Mutating a minibinder against a bacterial GNAT family acetyltransferase

The surface covered by this binder runs from a loop near the N-terminus of the target, a bacterial GNAT family acetyltransferase, along the adjoining beta strand and onto a neighbouring helix. The binder was a 68-residue miniprotein. All structures and binding outcomes here were predicted by computer, and none was measured.

Target sequence: MRPQFEPRRGSERMTIIKLFDNLTHREPVIALWEAIFGYETAHNSPGLVIDKKIAINDELFFVALLDAEVVGTTMAGYDGHRGWIYSVAVHPGHRKQGIGTSLVSHAERALIERGCVKINLQIAQGNESVAAFYSSLGYAEEKRVSMGKRIDENSSISSFSPDTNG

Starting binder: MIRKAERKLYALVRLLRRDGAYDPRAVFSYAPSDDRPEVELPPISPRKRRIAERHLKALGITRYRIRR

Computed backbone of the complex, before any changes:
């Protein structure tokens, strides 16, 4: 007995990029992100990230569907000065099919339509394959110090420490 | 509800398959603001390109490109 699957082959499948829909895409996107990124804090949780992006309502959250299955995502943002691309994810079983390139290209076009002339992104230190990917799309490394500050309910000013030196 | 752009994209895929010009690396999308279909084709042979461009024109799909 051959363990053959359904005979659905790559040549029979279609990839389409669409705007994220919270009713149908939410849970598959969360599962994809958990498999690829991992999450370390509550404010980085996939559900919270999605809720906040939806609340912005900028129509810059896209999914790639392979025959209705979510196989990739990208988010973009435009603050009037710079475009940003983030949360780019492609299911490992579907890489090297141009899905990541198409997701980024789609986000770039959406940013260009909004008047964006420069797009920034951040890559985890040491991730040479992702850096090579974006270099192939015309992105160049800019040597800058990246600085961040977490703002959350548990960020506190020491409330009764009379001596904070040290 | 299937968007008008989505129906055009499915029609394009059906025609490309019929004519032996479909490449599964192709990626389809549409602009959310104006429901216009978008097509990204991988590097393909001149024959497949001519077939694809004919069907793109017939379906009124003007936003397309061929990746390098």
């Amino acid at each position: 007995m051959r363990p053959q699957f359904e005979p659905r082959r790559g040549s029979e499948r279609m990839t389409i990029i669409k705007l994220f829909d919270n009713l149908t895409h939410r849970e598959p996107v969360i599962a994809l992100w958990e498999a690829i990124f991992g999450y370390e804090t509550a404010h980085n949780s996939p559900g919270l990230v999605i809720d906040k992006k939806i609340a912005i309502n900028d129509e810059l959250f896209f999914v790639a569907l392979l025959d209705a299955e979510v196989v990739g995502t990208t988010m973009a943002g435009y603050d009037g000065h710079r475009g940003w691309i983030y949360s780019v994810a492609v299911h490992p079983g579907h890489r090297k099919q141009g899905i990541g390139t198409s997701l980024v290209s789609h986000a770039e076009r959406a940013l260009i339509e909004r008047g964006c002339v420069k797009i920034n992104l951040q890559i985890a230190q040491g991730n040479e394959s992702v850096a090579a990917f974006y270099s192939s799309l015309g992105y160049a490394e800019e040597k800058r110090v990246s600085m961040g500050k977490r703002i959350d309910e548990n960020s506190s000013i020491s409330s009764f420490s009379p001596d904070t030196n040290g | 509800m299937i968007r008008k752009a989505e129906r055009k994209l499915y029609a394009l895929v059906r025609l490309l398959r019929r004519d032996g010009a479909y490449d599964p690396r192709a990626v389809f999308s549409y602009a959310p603001s104006d429901d216009r279909p978008e097509v990204e084709l991988p590097p393909i042979s001149p024959r497949k390109r001519r077939i694809a461009e004919r069907h793109l024109k017939a379906l009124g799909i003007t936003r397309y490109r061929i990746r390098r």

Each trial mutated the running best, initially the starting binder, and was compared with it. Residues belong to the binder unless identified as the target's.

Trial 1. Threonine went in place of Val27, a first-strand residue resting against target Thr15, Ile17 and Ser102. Predicted binding was sharply reduced, and the mutation was dropped. No reliable complex emerged. Threonine has nearly valine's shape, so the likely problem was a hydroxyl where nonpolar contact was needed.

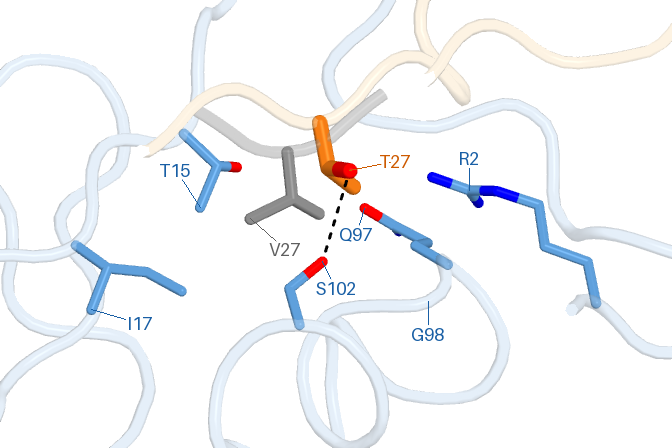
Threonine in place of Val27 near target Thr15, Ile17 and Ser102, with the old side chain gray, the new one orange and target residues blue. These views use one predicted model apiece and draw its polar contacts as dashes; some don't hold up in repeat predictions, and the text doesn't count them.

Trial 2. Phenylalanine went in place of Leu9, lysine in place of Ala26 and leucine in place of Arg67. Helical Leu9 had grazed target Met14 and Ile16; in the loops, Ala26 had grazed target Thr15 and Arg67 had hydrogen-bonded to target Ser102. The calculation strongly disfavored the set, which was discarded. Its placement was uncertain, and no single mutation could be blamed.

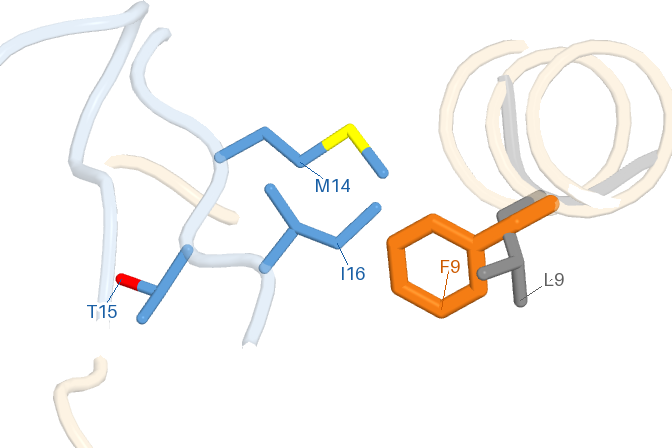
Phenylalanine in place of Leu9, overlaid on the earlier pose beside target Met14, Thr15 and Ile16.

Trial 3. Tyrosine went in place of Glu6, which lay against target Ile16 and Lys18 from the first helix and formed a salt bridge with that lysine. This was predicted to be highly deleterious and was not kept. The binder had no dependable pose, plausibly because neutral tyrosine could not replace the charge pair.

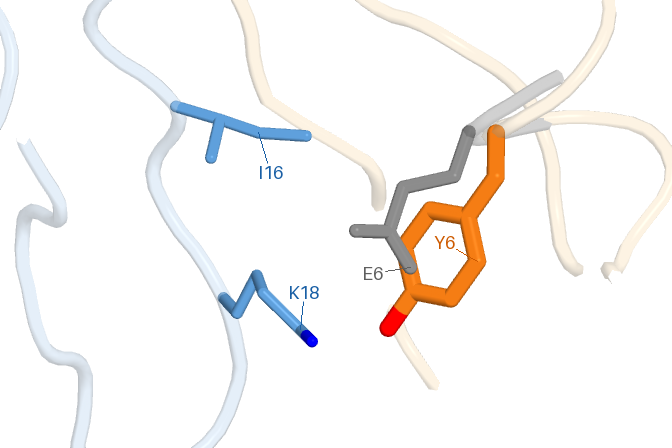
Tyrosine in place of Glu6, overlaid on the earlier pose beside target Ile16 and Lys18.

Trial 4. Glycine went in place of Pro24, a loop residue just brushing target Gly10 and Arg13. Predicted binding was improved, making this the running best. Gly24 formed a backbone hydrogen bond with target Ser11, and Tyr22 gained contact with target Glu12. Glycine has the amide hydrogen and flexibility that proline lacks, which probably let the two loops fit together.

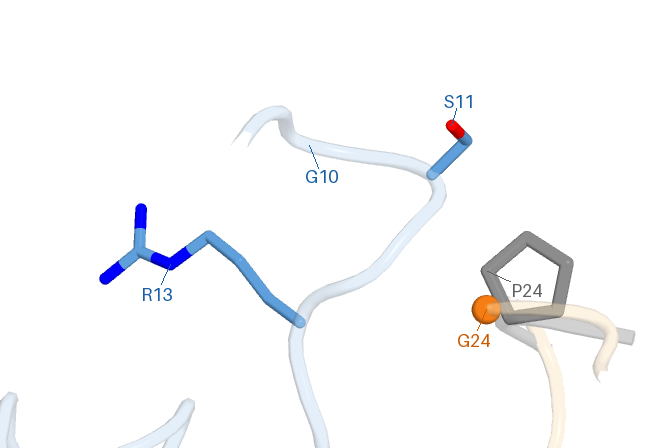
Glycine in place of Pro24, with target Gly10, Ser11 and Arg13.

Trial 5. Lysine went in place of Arg3, phenylalanine in place of Tyr22 and leucine in place of Phe28. Arg3 had skimmed target Leu19 and Glu59. Tyr22, in a loop, had leaned on target Glu12 and Arg13, hydrogen-bonding to the latter's backbone. Phe28, in the first strand, had covered target Met14 and Ile16 and made backbone bonds to target Thr15 and Ile17. The combination was disfavored by the calculation and set aside. The binder shifted: Leu28 kept the backbone bonds but lost the packing, Phe22 made no lasting contact, Lys3 sat near the like-charged target Lys18, and Glu6 lost its salt bridge. Losing the ring at 28 may have contributed, though it was not tested alone.

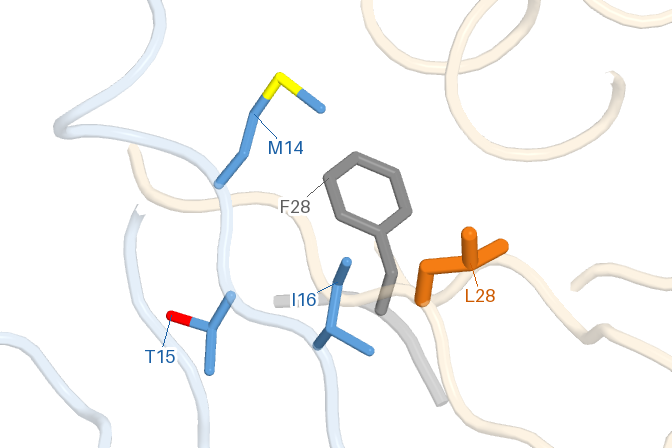
Leucine in place of Phe28, with target Met14, Thr15 and Ile16.

Trial 6. Leucine went in place of Tyr22, which lay along target Glu12 and Arg13, and threonine in place of Ala26, at the fringe of target Thr15. Predicted binding was greatly reduced, so neither was retained. No trustworthy pose was found; the missing ring, the bulkier residue 26 or both could have been responsible.

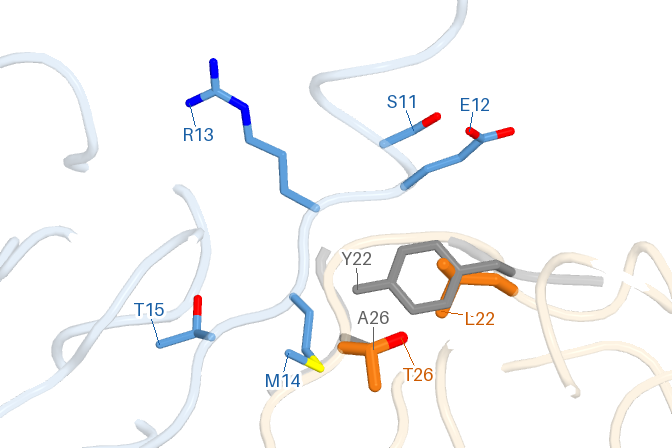
Leucine in place of Tyr22 and threonine in place of Ala26, with target Ser11 through Thr15.

Trial 7. Phenylalanine went in place of Tyr22, beside target Glu12 and Arg13, and tyrosine in place of Phe28, over target Met14 and Ile16. The pair was predicted to be beneficial and became the running best. Both rings kept their packing and the strand pairing held, although the hydrogen bond from position 22 disappeared. These contacts did not explain the gain, but they suggested that the hydroxyl at 22 was dispensable.

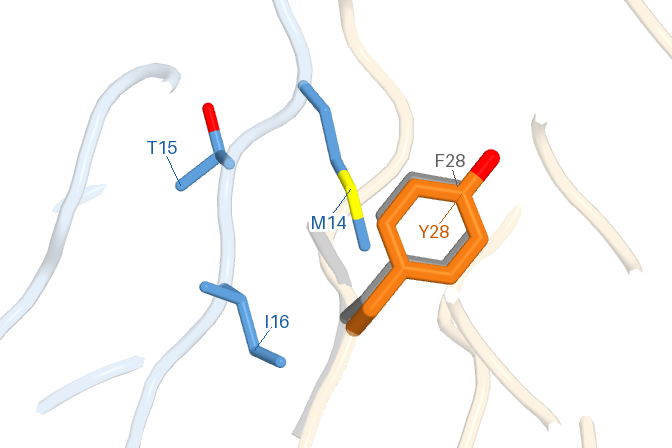
Tyrosine in place of Phe28, with target Met14, Thr15 and Ile16.

Trial 8. Serine went in place of Ala26, which had only marginal contact with target Thr15. The calculation disfavored it heavily, and alanine stayed. The complex could not be modelled with confidence. So faint a contact did not account for this; perhaps alanine helped shape the loop leading into the strand.

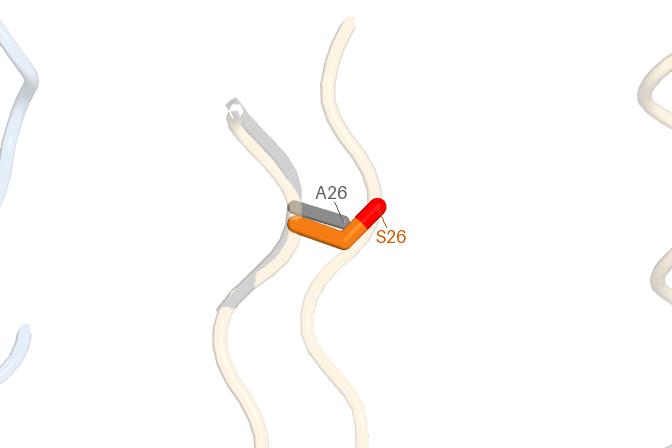
Serine in place of Ala26, with no target residue close enough to draw.

Trial 9. Lysine went in place of Phe22, asparagine in place of Ser29 and lysine in place of Glu40. Phe22 had rested on target Glu12 and Arg13, first-strand Ser29 on target Ile17, and second-strand Glu40 had hydrogen-bonded to target Ser102. Together they were predicted to be severely deleterious and were abandoned. No convincing pose remained, and with three contact sites altered the cause was unresolved.

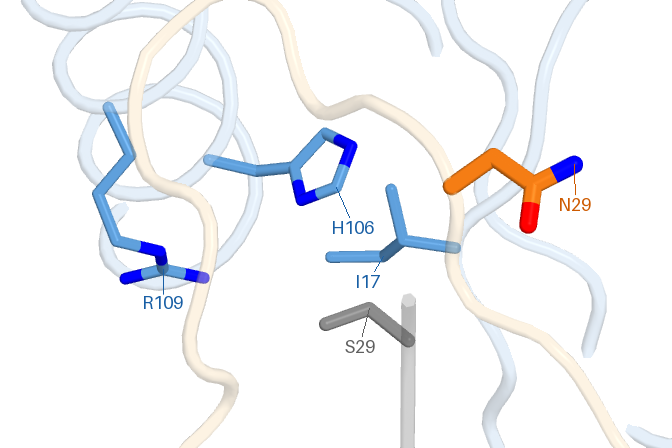
Asparagine in place of Ser29, overlaid on the earlier pose beside target Ile17, His106 and Arg109.

Trial 10. Arginine went in place of Ala31, a loop residue that scarcely reached Glu113 on the target helix. Predicted binding was reduced by a wide margin, and the running best stood. Although arginine could in principle pair with that glutamate, no reliable pose appeared in this background, leaving the reason unclear.

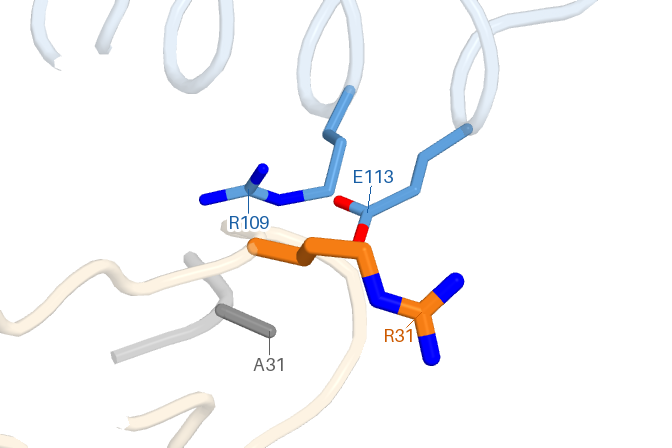
Arginine in place of Ala31, overlaid on the earlier pose beside target Arg109 and Glu113.

Trial 11. Isoleucine went in place of Leu9, at the edge of target Met14 and Ile16, and leucine in place of Val27, seated against target Thr15, Ile17 and Ser102. The pair was strongly disfavored by the calculation and dropped. The binder's position was uncertain. Alongside trial 1, this suggested that position 27 needed valine's size as well as its nonpolar character, though Ile9 may have shared the blame.

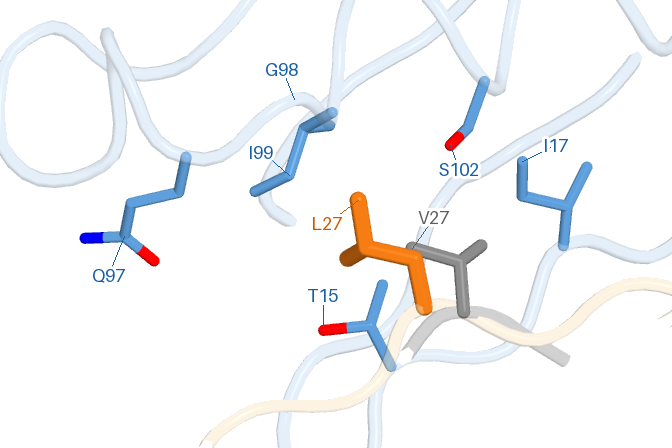
Leucine in place of Val27, with target Thr15, Ile17, Ile99 and Ser102.

Trial 12. Leucine went in place of Glu40, the second strand's hydrogen-bond partner for target Ser102. Predicted binding was much reduced, so glutamate remained. Leu40 settled against target Gly98, and Val27 picked up target Ile99. The added packing apparently could not make up for the lost polar interaction.

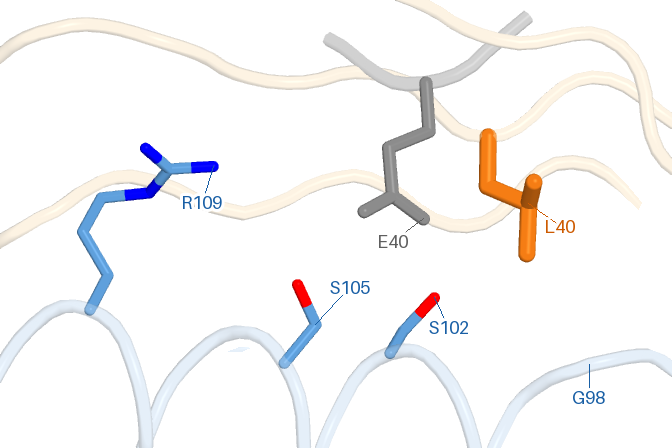
Leucine in place of Glu40, with target Gly98, Ser102, Ser105 and Arg109.

Trial 13. Histidine went in place of Arg65, a third-strand residue by then in only light contact with target Ser105. It was predicted to be very deleterious and was not carried forward. No dependable pose resulted, a loss that the slight original contact did not explain.

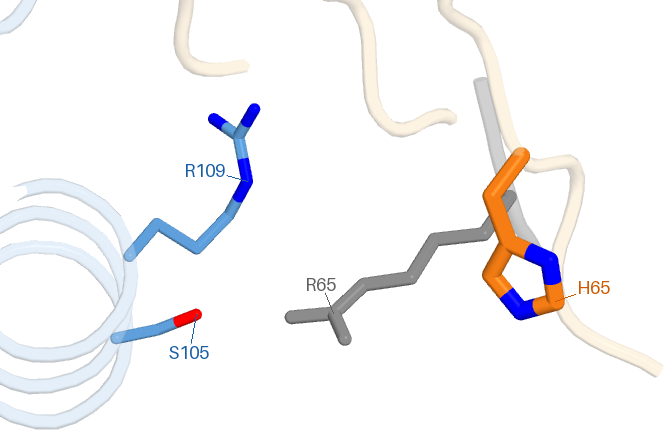
Histidine in place of Arg65, with target Ser105 and Arg109.

Trial 14. Tyrosine went in place of Arg3, phenylalanine in place of Tyr28 and arginine in place of Ala31. Arg3 had skimmed target Leu19 and Glu59, Tyr28 had covered target Met14 and Ile16, and Ala31 had just reached target Glu113. The calculation favored the set, which became the running best. Arg31 lay against target Phe62, His106, Ala110 and Glu113, hydrogen-bonding to the histidine and forming a salt bridge with the glutamate, despite nearby target Arg109. Phe28 kept its backbone bonds and its contact with target Met14, while Tyr30 gained contact with target Ile16 and a backbone bond to target Ile17. Tyr3 had no persistent partner. Arg31 looked important, but given trial 10, any benefit seemed to depend on one or both accompanying mutations.

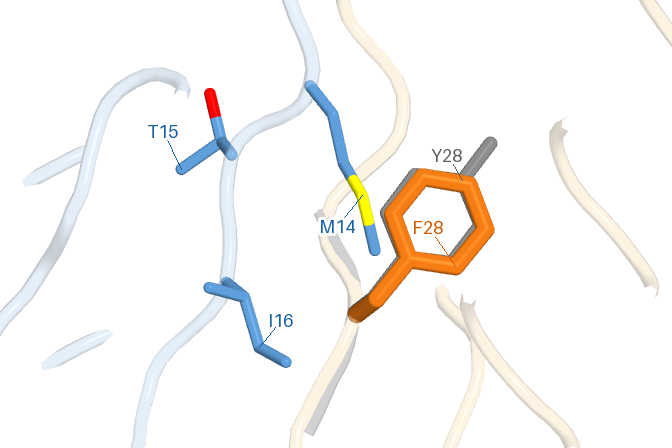
Phenylalanine in place of Tyr28, with target Met14, Thr15 and Ile16.

Trial 15. Arginine went in place of Phe28, which packed against target Met14 in the middle of the paired strand. Predicted binding was steeply reduced, and phenylalanine was kept. No credible complex formed, probably because a flexible, charged side chain suited this nonpolar patch poorly.

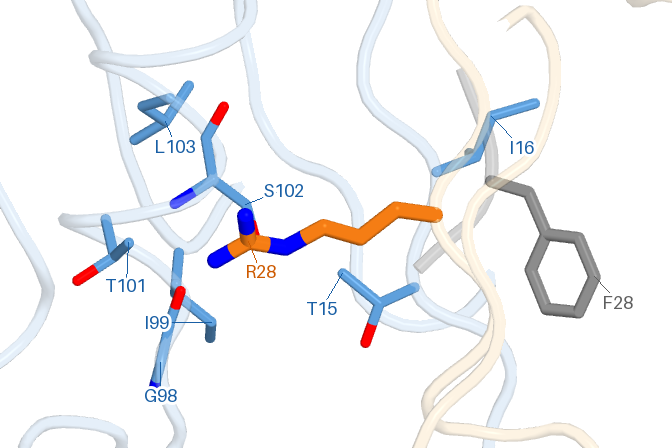
Arginine in place of Phe28, overlaid on the earlier pose beside target Thr15, Ile16, Ile99 and Ser102.

Trial 16. Arginine went in place of Tyr30, methionine in place of Ser33 and aspartate in place of Glu38. In the loop, Tyr30 had lain across target Ile16 and Lys18 and Ser33 had hydrogen-bonded to target Glu113; second-strand Glu38 had formed a salt bridge with target Arg109. The calculation weighed heavily against all three together, and they were discarded. The pose was unreliable. Repulsion from target Lys18, a lost hydrogen bond and a shorter acid were all possible causes.

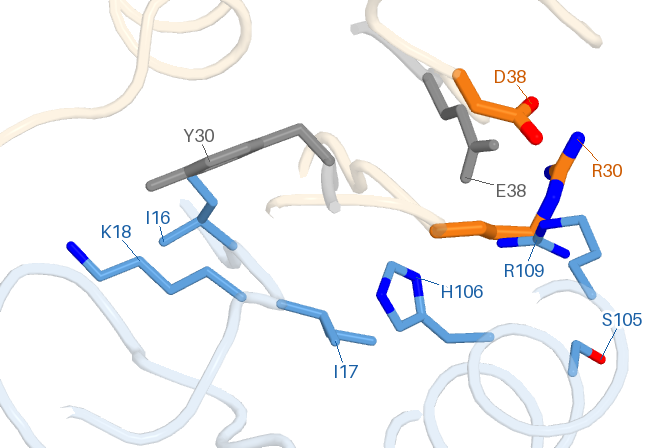
Arginine in place of Tyr30 and aspartate in place of Glu38, overlaid on the earlier pose beside target Ile16, Lys18 and Arg109.

Trial 17. Glutamate went in place of Asp23, a loop residue near the similarly charged target Glu12. This was predicted to be strongly deleterious, and aspartate stayed. No well-defined pose was obtained. The longer side chain may have brought the negative charges closer or upset the loop.

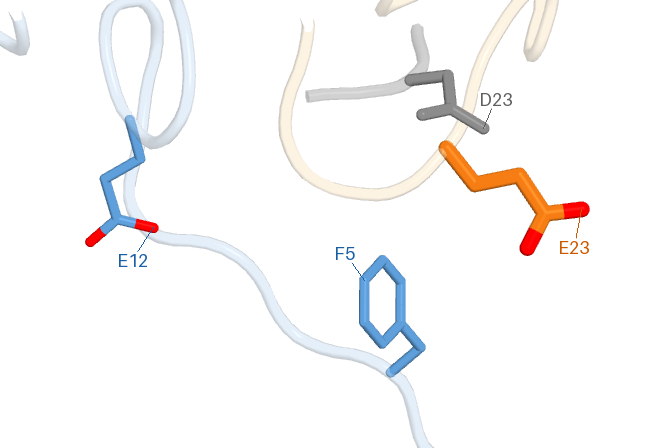
Glutamate in place of Asp23, with target Phe5 and Glu12.

The best design overall came from trial 14. It carried Tyr3, Phe22, Gly24 and Arg31, with position 28 back at its original phenylalanine. Its predicted binding was greatly improved over the start, and its interface was modelled with confidence.

Final binder: MIYKAERKLYALVRLLRRDGAFDGRAVFSYRPSDDRPEVELPPISPRKRRIAERHLKALGITRYRIRR

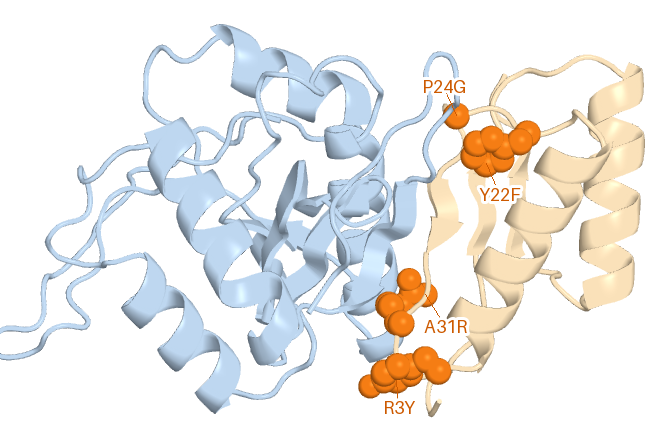
The whole final complex, with the target pale blue, the binder pale orange and side chains differing from the start as orange spheres.

For this target, the predictions favored a binder strand paired with the backbone of target Thr15 and Ile17, carrying valine at 27 and an aromatic ring at 28 over target Met14. Tyr30 extended that pairing. Against the target's N-terminal loop, they favored glycine over proline at 24, and every retained design had a ring at 22. Around this core, they favored Glu6 facing target Lys18 and Glu40 facing target Ser102, with Glu38 pairing with target Arg109. Arg31 reached target His106 and Glu113, but was favored only alongside Tyr3 and Phe28.

The calculation argued against a polar residue at 27, arginine at 28, and trading the glutamates at 6 or 40 for bulky neutral residues. It also disfavored modest mutations at Asp23, Ala26 and Arg65, so a position with little target contact was not necessarily free to vary.